User: The target is an XRE family transcriptional regulator from an unclassified Pantoea, possibly just one domain of it, and the binder is a 93-residue minibinder.

Target sequence: MDGHTSPARFLAYLLTEHDISETQLCDRCGLDSDIAWAFLAGHLPVTQTLAEQLGTVFHSPGFWLTRQAIWMRARSDADAQAGCDGTPPC

Starting binder: SPSDRAARYAEAQRMLNDILFNIYYAFKKKGPEAKAGMSPEDFVEKFRKILIESGQLDKIADRLDELEESGETDYSEIYVEFAEEMAEIIKKA

A model of the two together, with the target as the first chain:
């Protein structure tokens, strides 16, 4: 939740919040429908191109790249949670 | 050079704002409960000043200079590092 939501799930949240269909998303962002579907299904990361496209409607390209980075870090931390965090002791 | 430093600060300001918006959505859920909270724009405006006064803009600019000198183009570590640090400052404010 607190930054653990994937970019794909966050986009789905925004679409629901603003009552925007996938078709409207594609039209507004200039997205191919196959790309939009694959991203929302969690099969594609936020690339520079996708960040730029999404950023024309929602926030900015940097917002989406930051979201991706935060989420990937949270995933890595969760995977290491049962053991050490992967940071050696100083 | 001073002109390179000015461009770096402009980039750092954009990054600071992008990170602040992401922190907003980590703290403030969309929904009826979030309605009692600050708007995203008001949140960013309020905490941008606090974070600049705490030196975060200078730190971001320094890290961007380091990346340019090294030729690194992947900013993921900067995004995460500052998101975590900035979120802690905001929690204490």
């Amino acid at each position: 939740m607190d930054g653990h939501t994937s970019p794909a799930r966050f986009l789905a949240y925004l679409l629901t919040e603003h009552d925007i269909s996938e078709t409207q998303l594609c039209d507004r962002c200039g997205l191919d429908s196959d790309i939009a579907w694959a991203f929302l299904a969690g099969h594609l990361p936020v690339t520079q191109t996708l960040a730029e496209q999404l950023g024309t409607v929602f926030h900015s390209p940097g917002f989406w790249l930051t979201r991706q980075a935060i989420w990937m870090r949270a995933r890595s931390d969760a995977d290491a949670q049962a053991g050490c965090d992967g940071t050696p002791p100083c | 050079s001073p002109s390179d430093r000015a461009a770096r600060y402009a980039e750092a300001q954009r990054m600071l704002n992008d990170i602040l918006f992401n922190i907003y959505y980590a703290f403030k859920k969309k929904g009826p409960e979030a309605k009692a909270g600050m708007s995203p724009e008001d949140f960013v405006e309020k905490f941008r000043k606090i974070l600049i006064e705490s030196g975060q803009l200078d730190k971001i600019a320094d890290r961007l200079d380091e990346l340019e000198e090294s030729g690194e183009t992947d900013y993921s570590e900067i995004y995460v590092e500052f998101a975590e640090e900035m979120a802690e400052i905001i929690k204490k404010a």

What does the site look like?

Advisor: The binder's first helix lies against the target's Phe10, His59, Ser60, Gly62, Phe63, Thr66, Arg67 and Ile70. Its fourth helix covers the target's Leu65, Thr66, Ala69, Ile70 and Arg73, near Asp77. All structures and changes in binding here are computed, not measured.

User: The first round is G31E/V80W. Binder Gly31, in a loop, has no lasting contact, and Val80 rests on the target's Ala69 and Arg73. Is the pair predicted to be neutral for binding?

Advisor: No, it's highly detrimental, and the binder can't be placed reliably. Tryptophan may be too bulky for valine's spot, though replacing a flexible glycine could also matter.

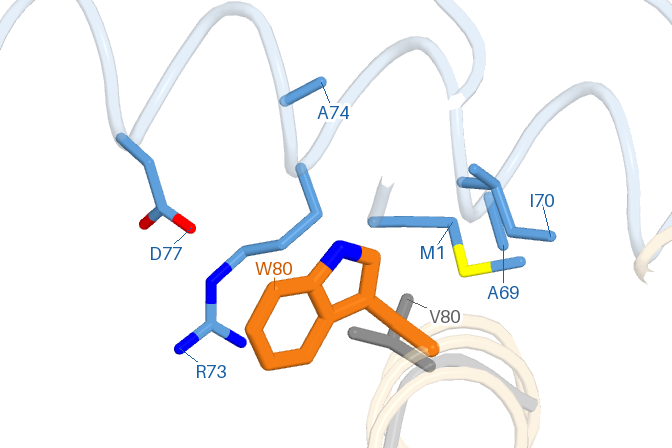
V80W near target Ala69, Ile70 and Arg73, with the old side chain gray, the new one orange and target residues blue. Each close-up shows one of several predicted models, with close polar atoms joined by dashes; the description keeps to bonds found in a majority of the models.

User: Does K30Q/V80R weaken or strengthen predicted binding? Binder Lys30 has no regular partner, and Val80 touches the target's Ala69 and Arg73.

Advisor: It weakens it greatly, leaving no trustworthy arrangement. A long, positive side chain beside the target's Arg73 could be repelled, but the changes aren't separated.

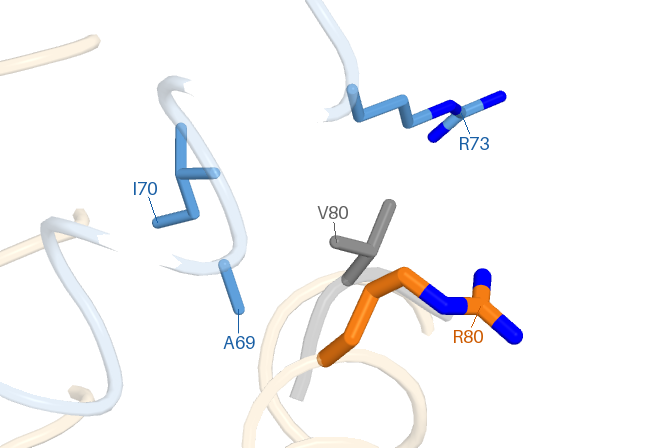
V80R with target Ala69, Ile70 and Arg73.

User: Evaluate the expected effect of D18E/I19P on affinity. Binder Asp18 hydrogen-bonds to the target's Ser60 and lies against Gly62 and Phe63, while Ile19 grazes Thr66.

Advisor: Predicted affinity falls sharply, and the binding mode becomes uncertain. Proline probably disrupts the first helix, and glutamate may overreach the serine.

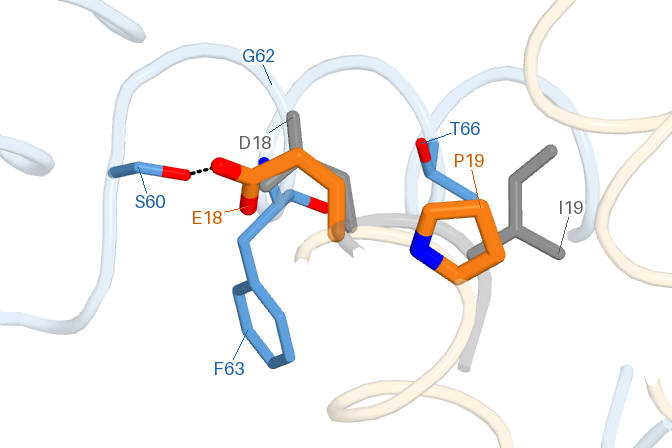
D18E/I19P with target Ser60, Gly62, Phe63 and Thr66.

User: D18E/F21Y alters that same aspartate and binder Phe21, which sits against the target's His59 and Phe63. Is it neutral in the predictions?

Advisor: No, it's very detrimental, with no dependable model of the complex. Proline is absent this time, so suspicion of Glu18 grows, although tyrosine's added hydroxyl might also fit badly.

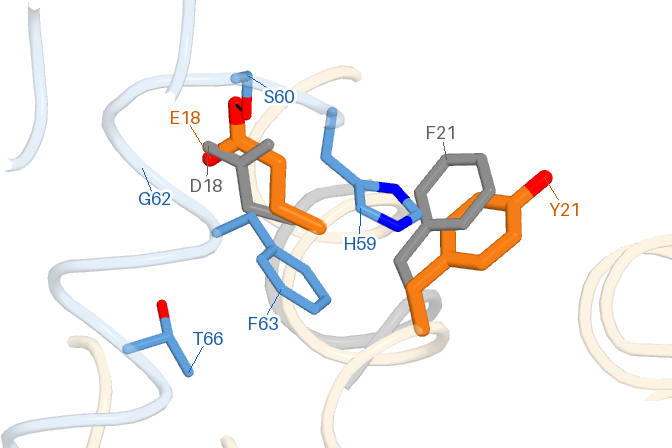
D18E/F21Y with target His59, Ser60, Gly62 and Phe63.

User: Binder Asn22 hydrogen-bonds to the backbone of target Phe63 and nestles among Phe63, Thr66, Arg67 and Ile70. Val80 meets Ala69 and Arg73. Does N22D/V80E weaken or strengthen modelled binding?

Advisor: It weakens it severely, and the binder's position is unresolved. Both changes put charge against partly nonpolar surface, and aspartate lacks asparagine's hydrogen-bond donor. The nearby target arginines apparently don't compensate.

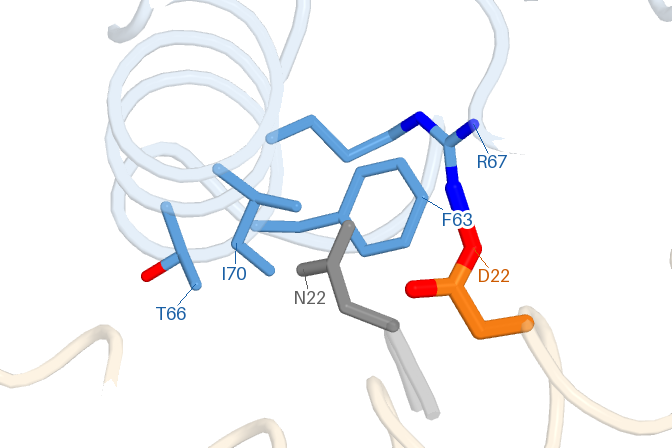
N22D with target Phe63, Thr66, Arg67 and Ile70.

User: Evaluate Y25F/Y79M for predicted affinity. Binder Tyr25 contacts the target's Phe10, His59 and Phe63, and Tyr79 covers Leu65, Thr66 and Ala69.

Advisor: There's no discernible effect on predicted affinity. Phe25 keeps the target's Phe10 and Phe63, Met79 keeps Leu65 and Thr66, and binder Asn22 adds a hydrogen bond to the backbone of target Arg67. Neither hydroxyl seems essential. The starting design remains the baseline.

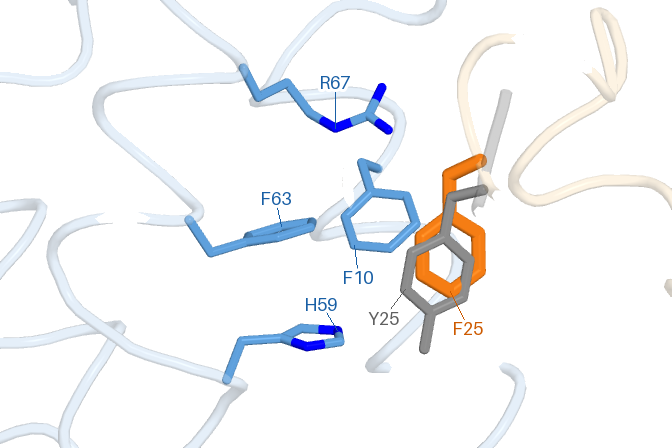
Y25F with target Phe10, His59 and Phe63.

User: N22D/K30Q changes the binder asparagine bonded to target Phe63's backbone, and the unengaged Lys30. Is that expected to be neutral?

Advisor: No, it's strongly detrimental, and no convincing placement emerges. Both changes have appeared in other poor pairs, so neither is isolated, but Asp22 is the likelier cause because it sits within the interface.

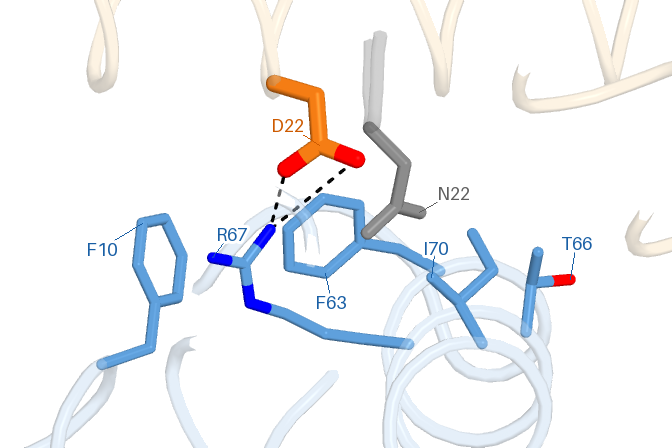
N22D with target Phe63, Thr66, Arg67 and Ile70.

User: Does D18E/A26I weaken or strengthen computed binding? Binder Asp18 bonds to the target's Ser60, and Ala26 only brushes Gly3.

Advisor: It weakens it greatly, with the docking left in doubt. Glu18 has now fared badly with three different partners, suggesting that one extra methylene spoils the fit by the target's Ser60 and Gly62. Isoleucine's own effect is unknown.

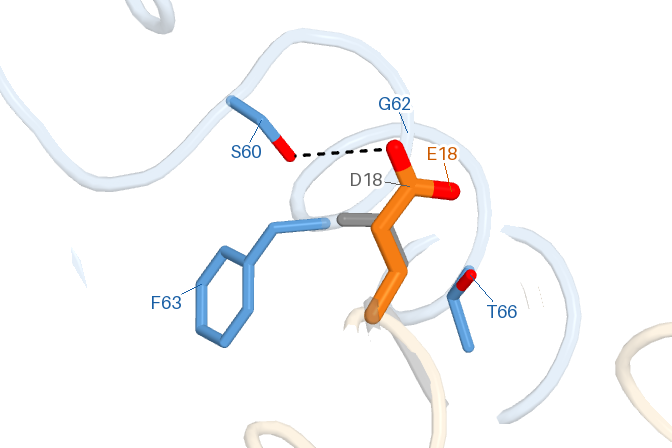
D18E with target Ser60, Gly62 and Phe63.

User: Evaluate N22V/Y25F for expected affinity. Binder Asn22 bonds to target Phe63's backbone, and Tyr25 lies on Phe10, His59 and Phe63.

Advisor: Predicted affinity is about the same. Val22 loses the hydrogen bond and Ile70 but still meets the target's Phe63, Thr66 and Arg67, while Phe25 keeps tyrosine's partners. Binder Asp18 slips off target Phe63, and Phe21 off His59. So the bond looks dispensable, and aspartate's trouble at 22 may be its charge.

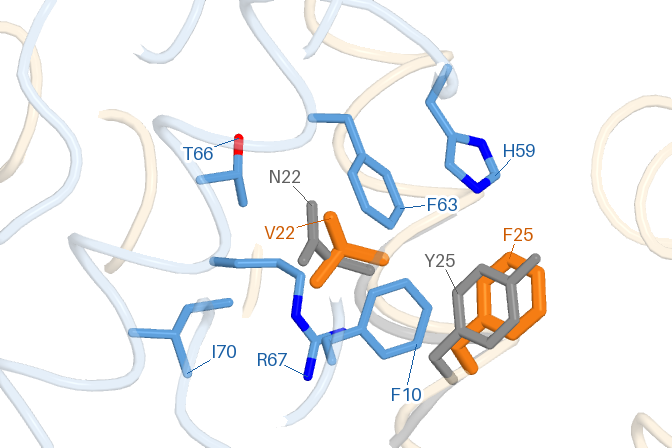
N22V/Y25F with target Phe10, His59, Phe63, Thr66 and Arg67.

User: Binder Ala83 touches the target's Ile70, and Glu84 sits near the like-charged target Asp77. Is A83M/E84K predicted to be neutral?

Advisor: No, it's highly detrimental. Met83 still touches the target's Ile70, Lys84 finds no stable partner, and binder Asn22 loses its packing against target Arg67. Methionine may crowd the interface, or lysine may be unwelcome near target Arg73. Removing a repulsion evidently isn't enough.

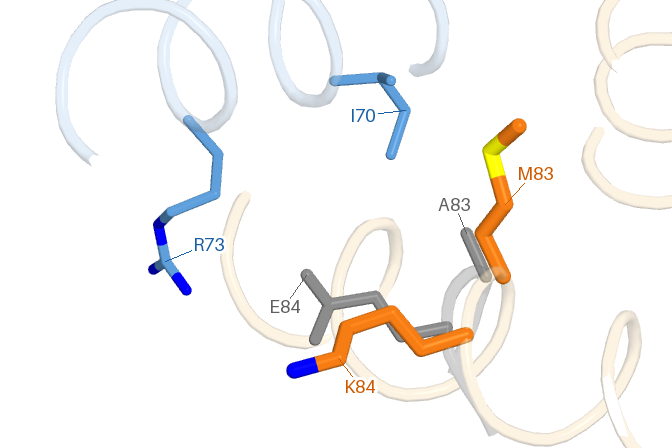
A83M/E84K with target Ile70 and Arg73.

User: Does A26D/K29M weaken or strengthen predicted binding? Binder Ala26 skims the target's Gly3, and Lys29 has no consistent contact.

Advisor: It strengthens it, and this becomes the baseline. Asp26 forms a salt bridge with the target's Arg67, and Met29 settles on Thr5 and Tyr13. Binder Asn22's backbone also bonds to Arg67, and Glu84 no longer sits close to target Asp77. Charge pairing and added nonpolar contact could both contribute.

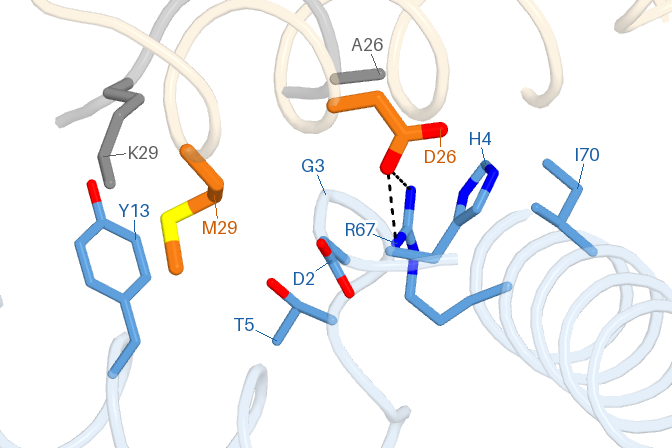
A26D/K29M with target Gly3, Thr5, Tyr13 and Arg67.

User: Evaluate Y25F/V80A for modelled affinity. Binder Tyr25 rests on the target's Phe10, His59 and Phe63, and Val80 on Ala69 and Arg73.

Advisor: Modelled affinity holds level, so the baseline stays. Phe25 retains those contacts, and Ala80 reaches only Arg73. Binder Phe21 loses target His59, and Asn22 its backbone bond to target Arg67. Position 80 seems to accept shrinking more readily than bulk or charge.

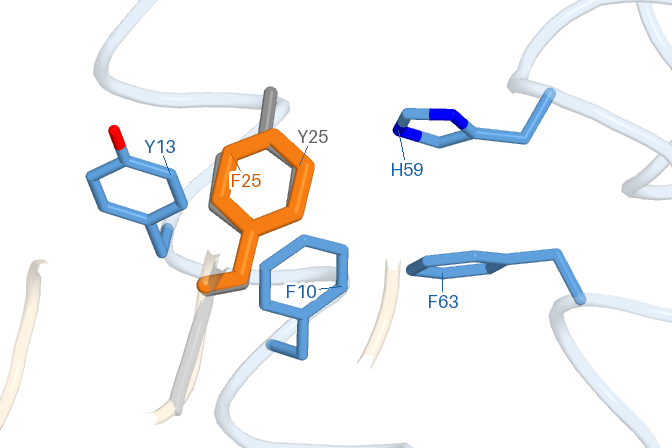
Y25F with target Phe10, His59 and Phe63.

User: Is F21L/Y79R neutral for computed binding? Binder Phe21 meets the target's His59 and Phe63, and Tyr79 meets Leu65, Thr66 and Ala69.

Advisor: No, it's highly beneficial, and both changes join the baseline. Leu21 keeps only the target's Phe63. Arg79 lies along Leu65 and Thr66 and hydrogen-bonds to Thr66. Arginine's long stem and polar tip plausibly suit this mixed surface, though leucine may share the credit.

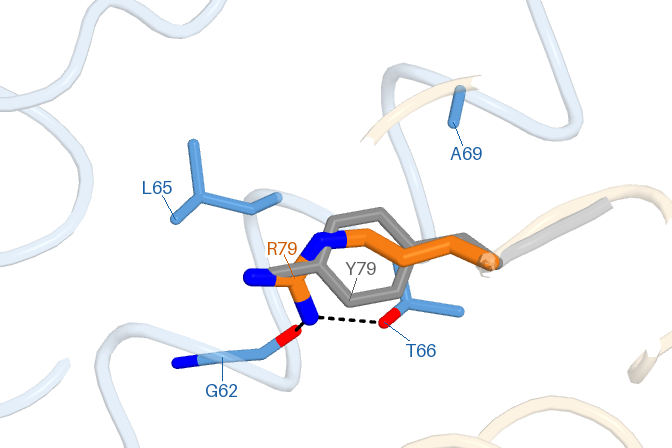
Y79R with target Gly62, Leu65, Thr66 and Ala69.

User: Neither binder Leu67, in the third helix, nor Glu81, in the fourth, holds a lasting target contact. Does L67A/E81D weaken or strengthen expected binding?

Advisor: It strengthens it, and both carry forward. Asp81 makes a salt bridge with the target's Arg73, and binder Val80 gains target Ile70. The shorter acid may position its charge better. Ala67 still has no target partner, so contacts don't explain any part it plays.

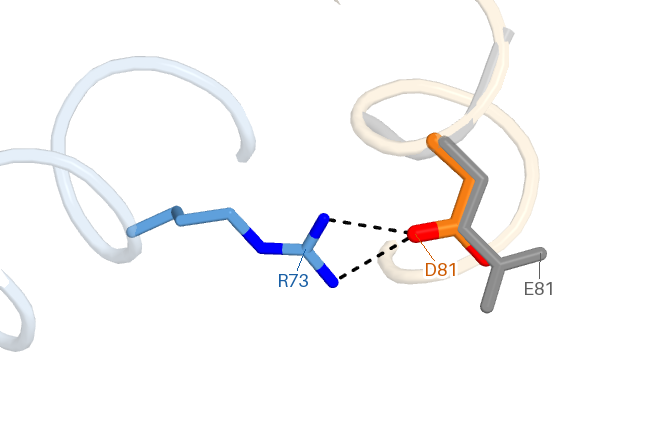
E81D with target Arg73.

User: Evaluate R79L/E84K for predicted affinity. In this baseline, binder Arg79 lies along the target's Leu65 and Thr66, bonding to Thr66 and the Gly62 backbone. Glu84 bridges to Arg73, still near Asp77.

Advisor: Predicted affinity drops steeply. Leu79 touches only the target's Ala69, and Lys84 brings positive charge beside Arg73. Binder Asp81 loses its salt bridge too, and Asn22 loses target Ile70. Both the missing hydrogen bonds and the repulsion probably hurt.

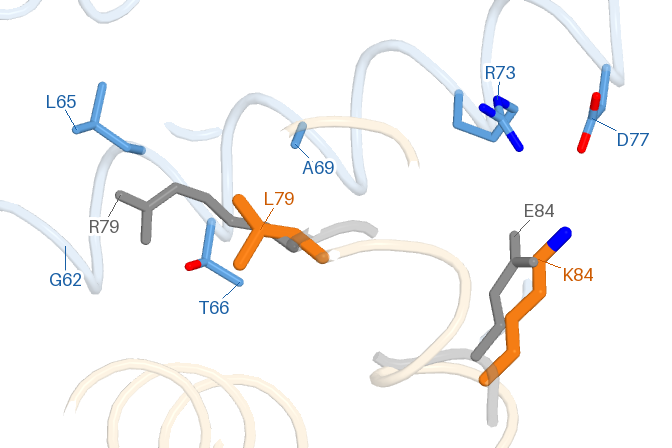
R79L/E84K with target Gly62, Thr66, Ala69 and Arg73.

User: Binder Met29 now contacts the target's Thr5, Phe10 and Tyr13, and Val80 contacts Ala69, Ile70 and Arg73. Is M29W/V80Y predicted to be neutral?

Advisor: No, it's detrimental. Trp29 has no sustained contact, and Tyr80 keeps Ile70 and Arg73 but loses Ala69. Binder Leu21 gains target His59, but Lys30 leaves target Gly3, and Asp81 and Glu84 lose their bridges to Arg73. The large rings may fit poorly and displace their neighbors.

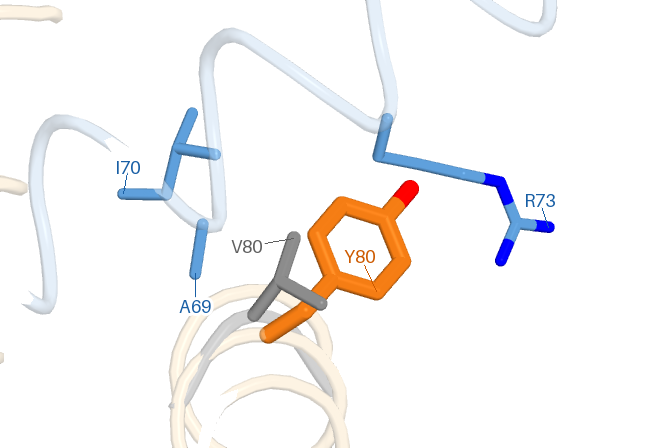
V80Y with target Ala69, Ile70 and Arg73.

User: Does L21E/D26A weaken or strengthen modelled binding? Binder Leu21 touches the target's Phe63, while Asp26 hydrogen-bonds to His4 and bridges to Arg67.

Advisor: Neither; it's steady, and the baseline stands. Glu21 keeps the target's Phe63 and adds a hydrogen bond to His59. Ala26 gives up aspartate's interactions and just grazes target Asp2, and binder Lys30 shifts from Gly3 to Asp2. A gain may offset a loss, or Asp26 may matter less than its contacts suggest.

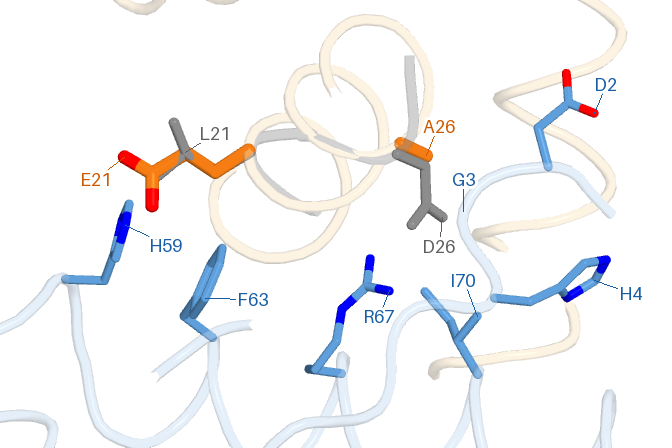
L21E/D26A with target Asp2, His4, His59, Phe63 and Arg67.

User: Which design comes out best overall?

Advisor: The one carrying F21L/A26D/K29M/L67A/Y79R/E81D, which is predicted to bind far better than the start, with a confidently modelled interface.

Its sequence is: SPSDRAARYAEAQRMLNDILLNIYYDFKMKGPEAKAGMSPEDFVEKFRKILIESGQLDKIADRLDEAEESGETDYSEIRVDFAEEMAEIIKKA

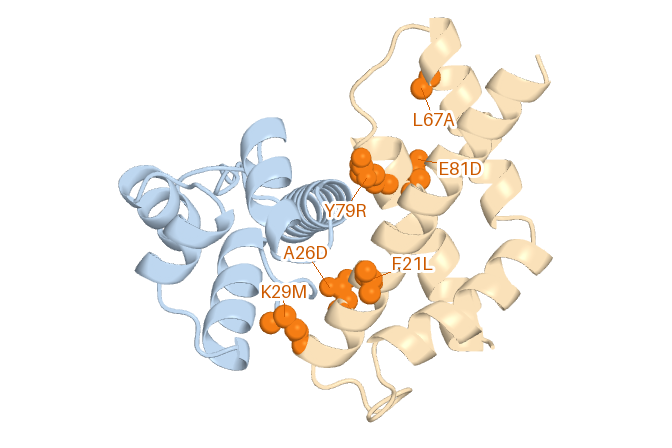
The whole final complex, with the target pale blue, the binder pale orange and side chains that differ from the start as orange spheres.

User: What does this target want from a binder?

Advisor: On the binder's first helix, the predictions favor a short aspartate at 18 for the target's Ser60, an uncharged residue at 22, and tyrosine or phenylalanine at 25 over the target's Phe10 and Phe63. They favor flexible methionine at 29 against the target's Thr5, Phe10 and Tyr13. Leucine at 21 and aspartate at 26 serve well, though both can be exchanged together.

On the fourth helix, they favor arginine at 79 for the target's Gly62 and Thr66, small nonpolar residues at 80 and 83, and acids around the target's Arg73, supplied by binder Glu77, Asp81 and Glu84.

Because every change comes in a pair, the cautions are inferences. The predictions most consistently disfavor glutamate at 18, aspartate at 22, bulk or charge at 80, and lysine at 84. With less evidence, they also disfavor proline at 19, tryptophan at 29, leucine at 79 and methionine at 83.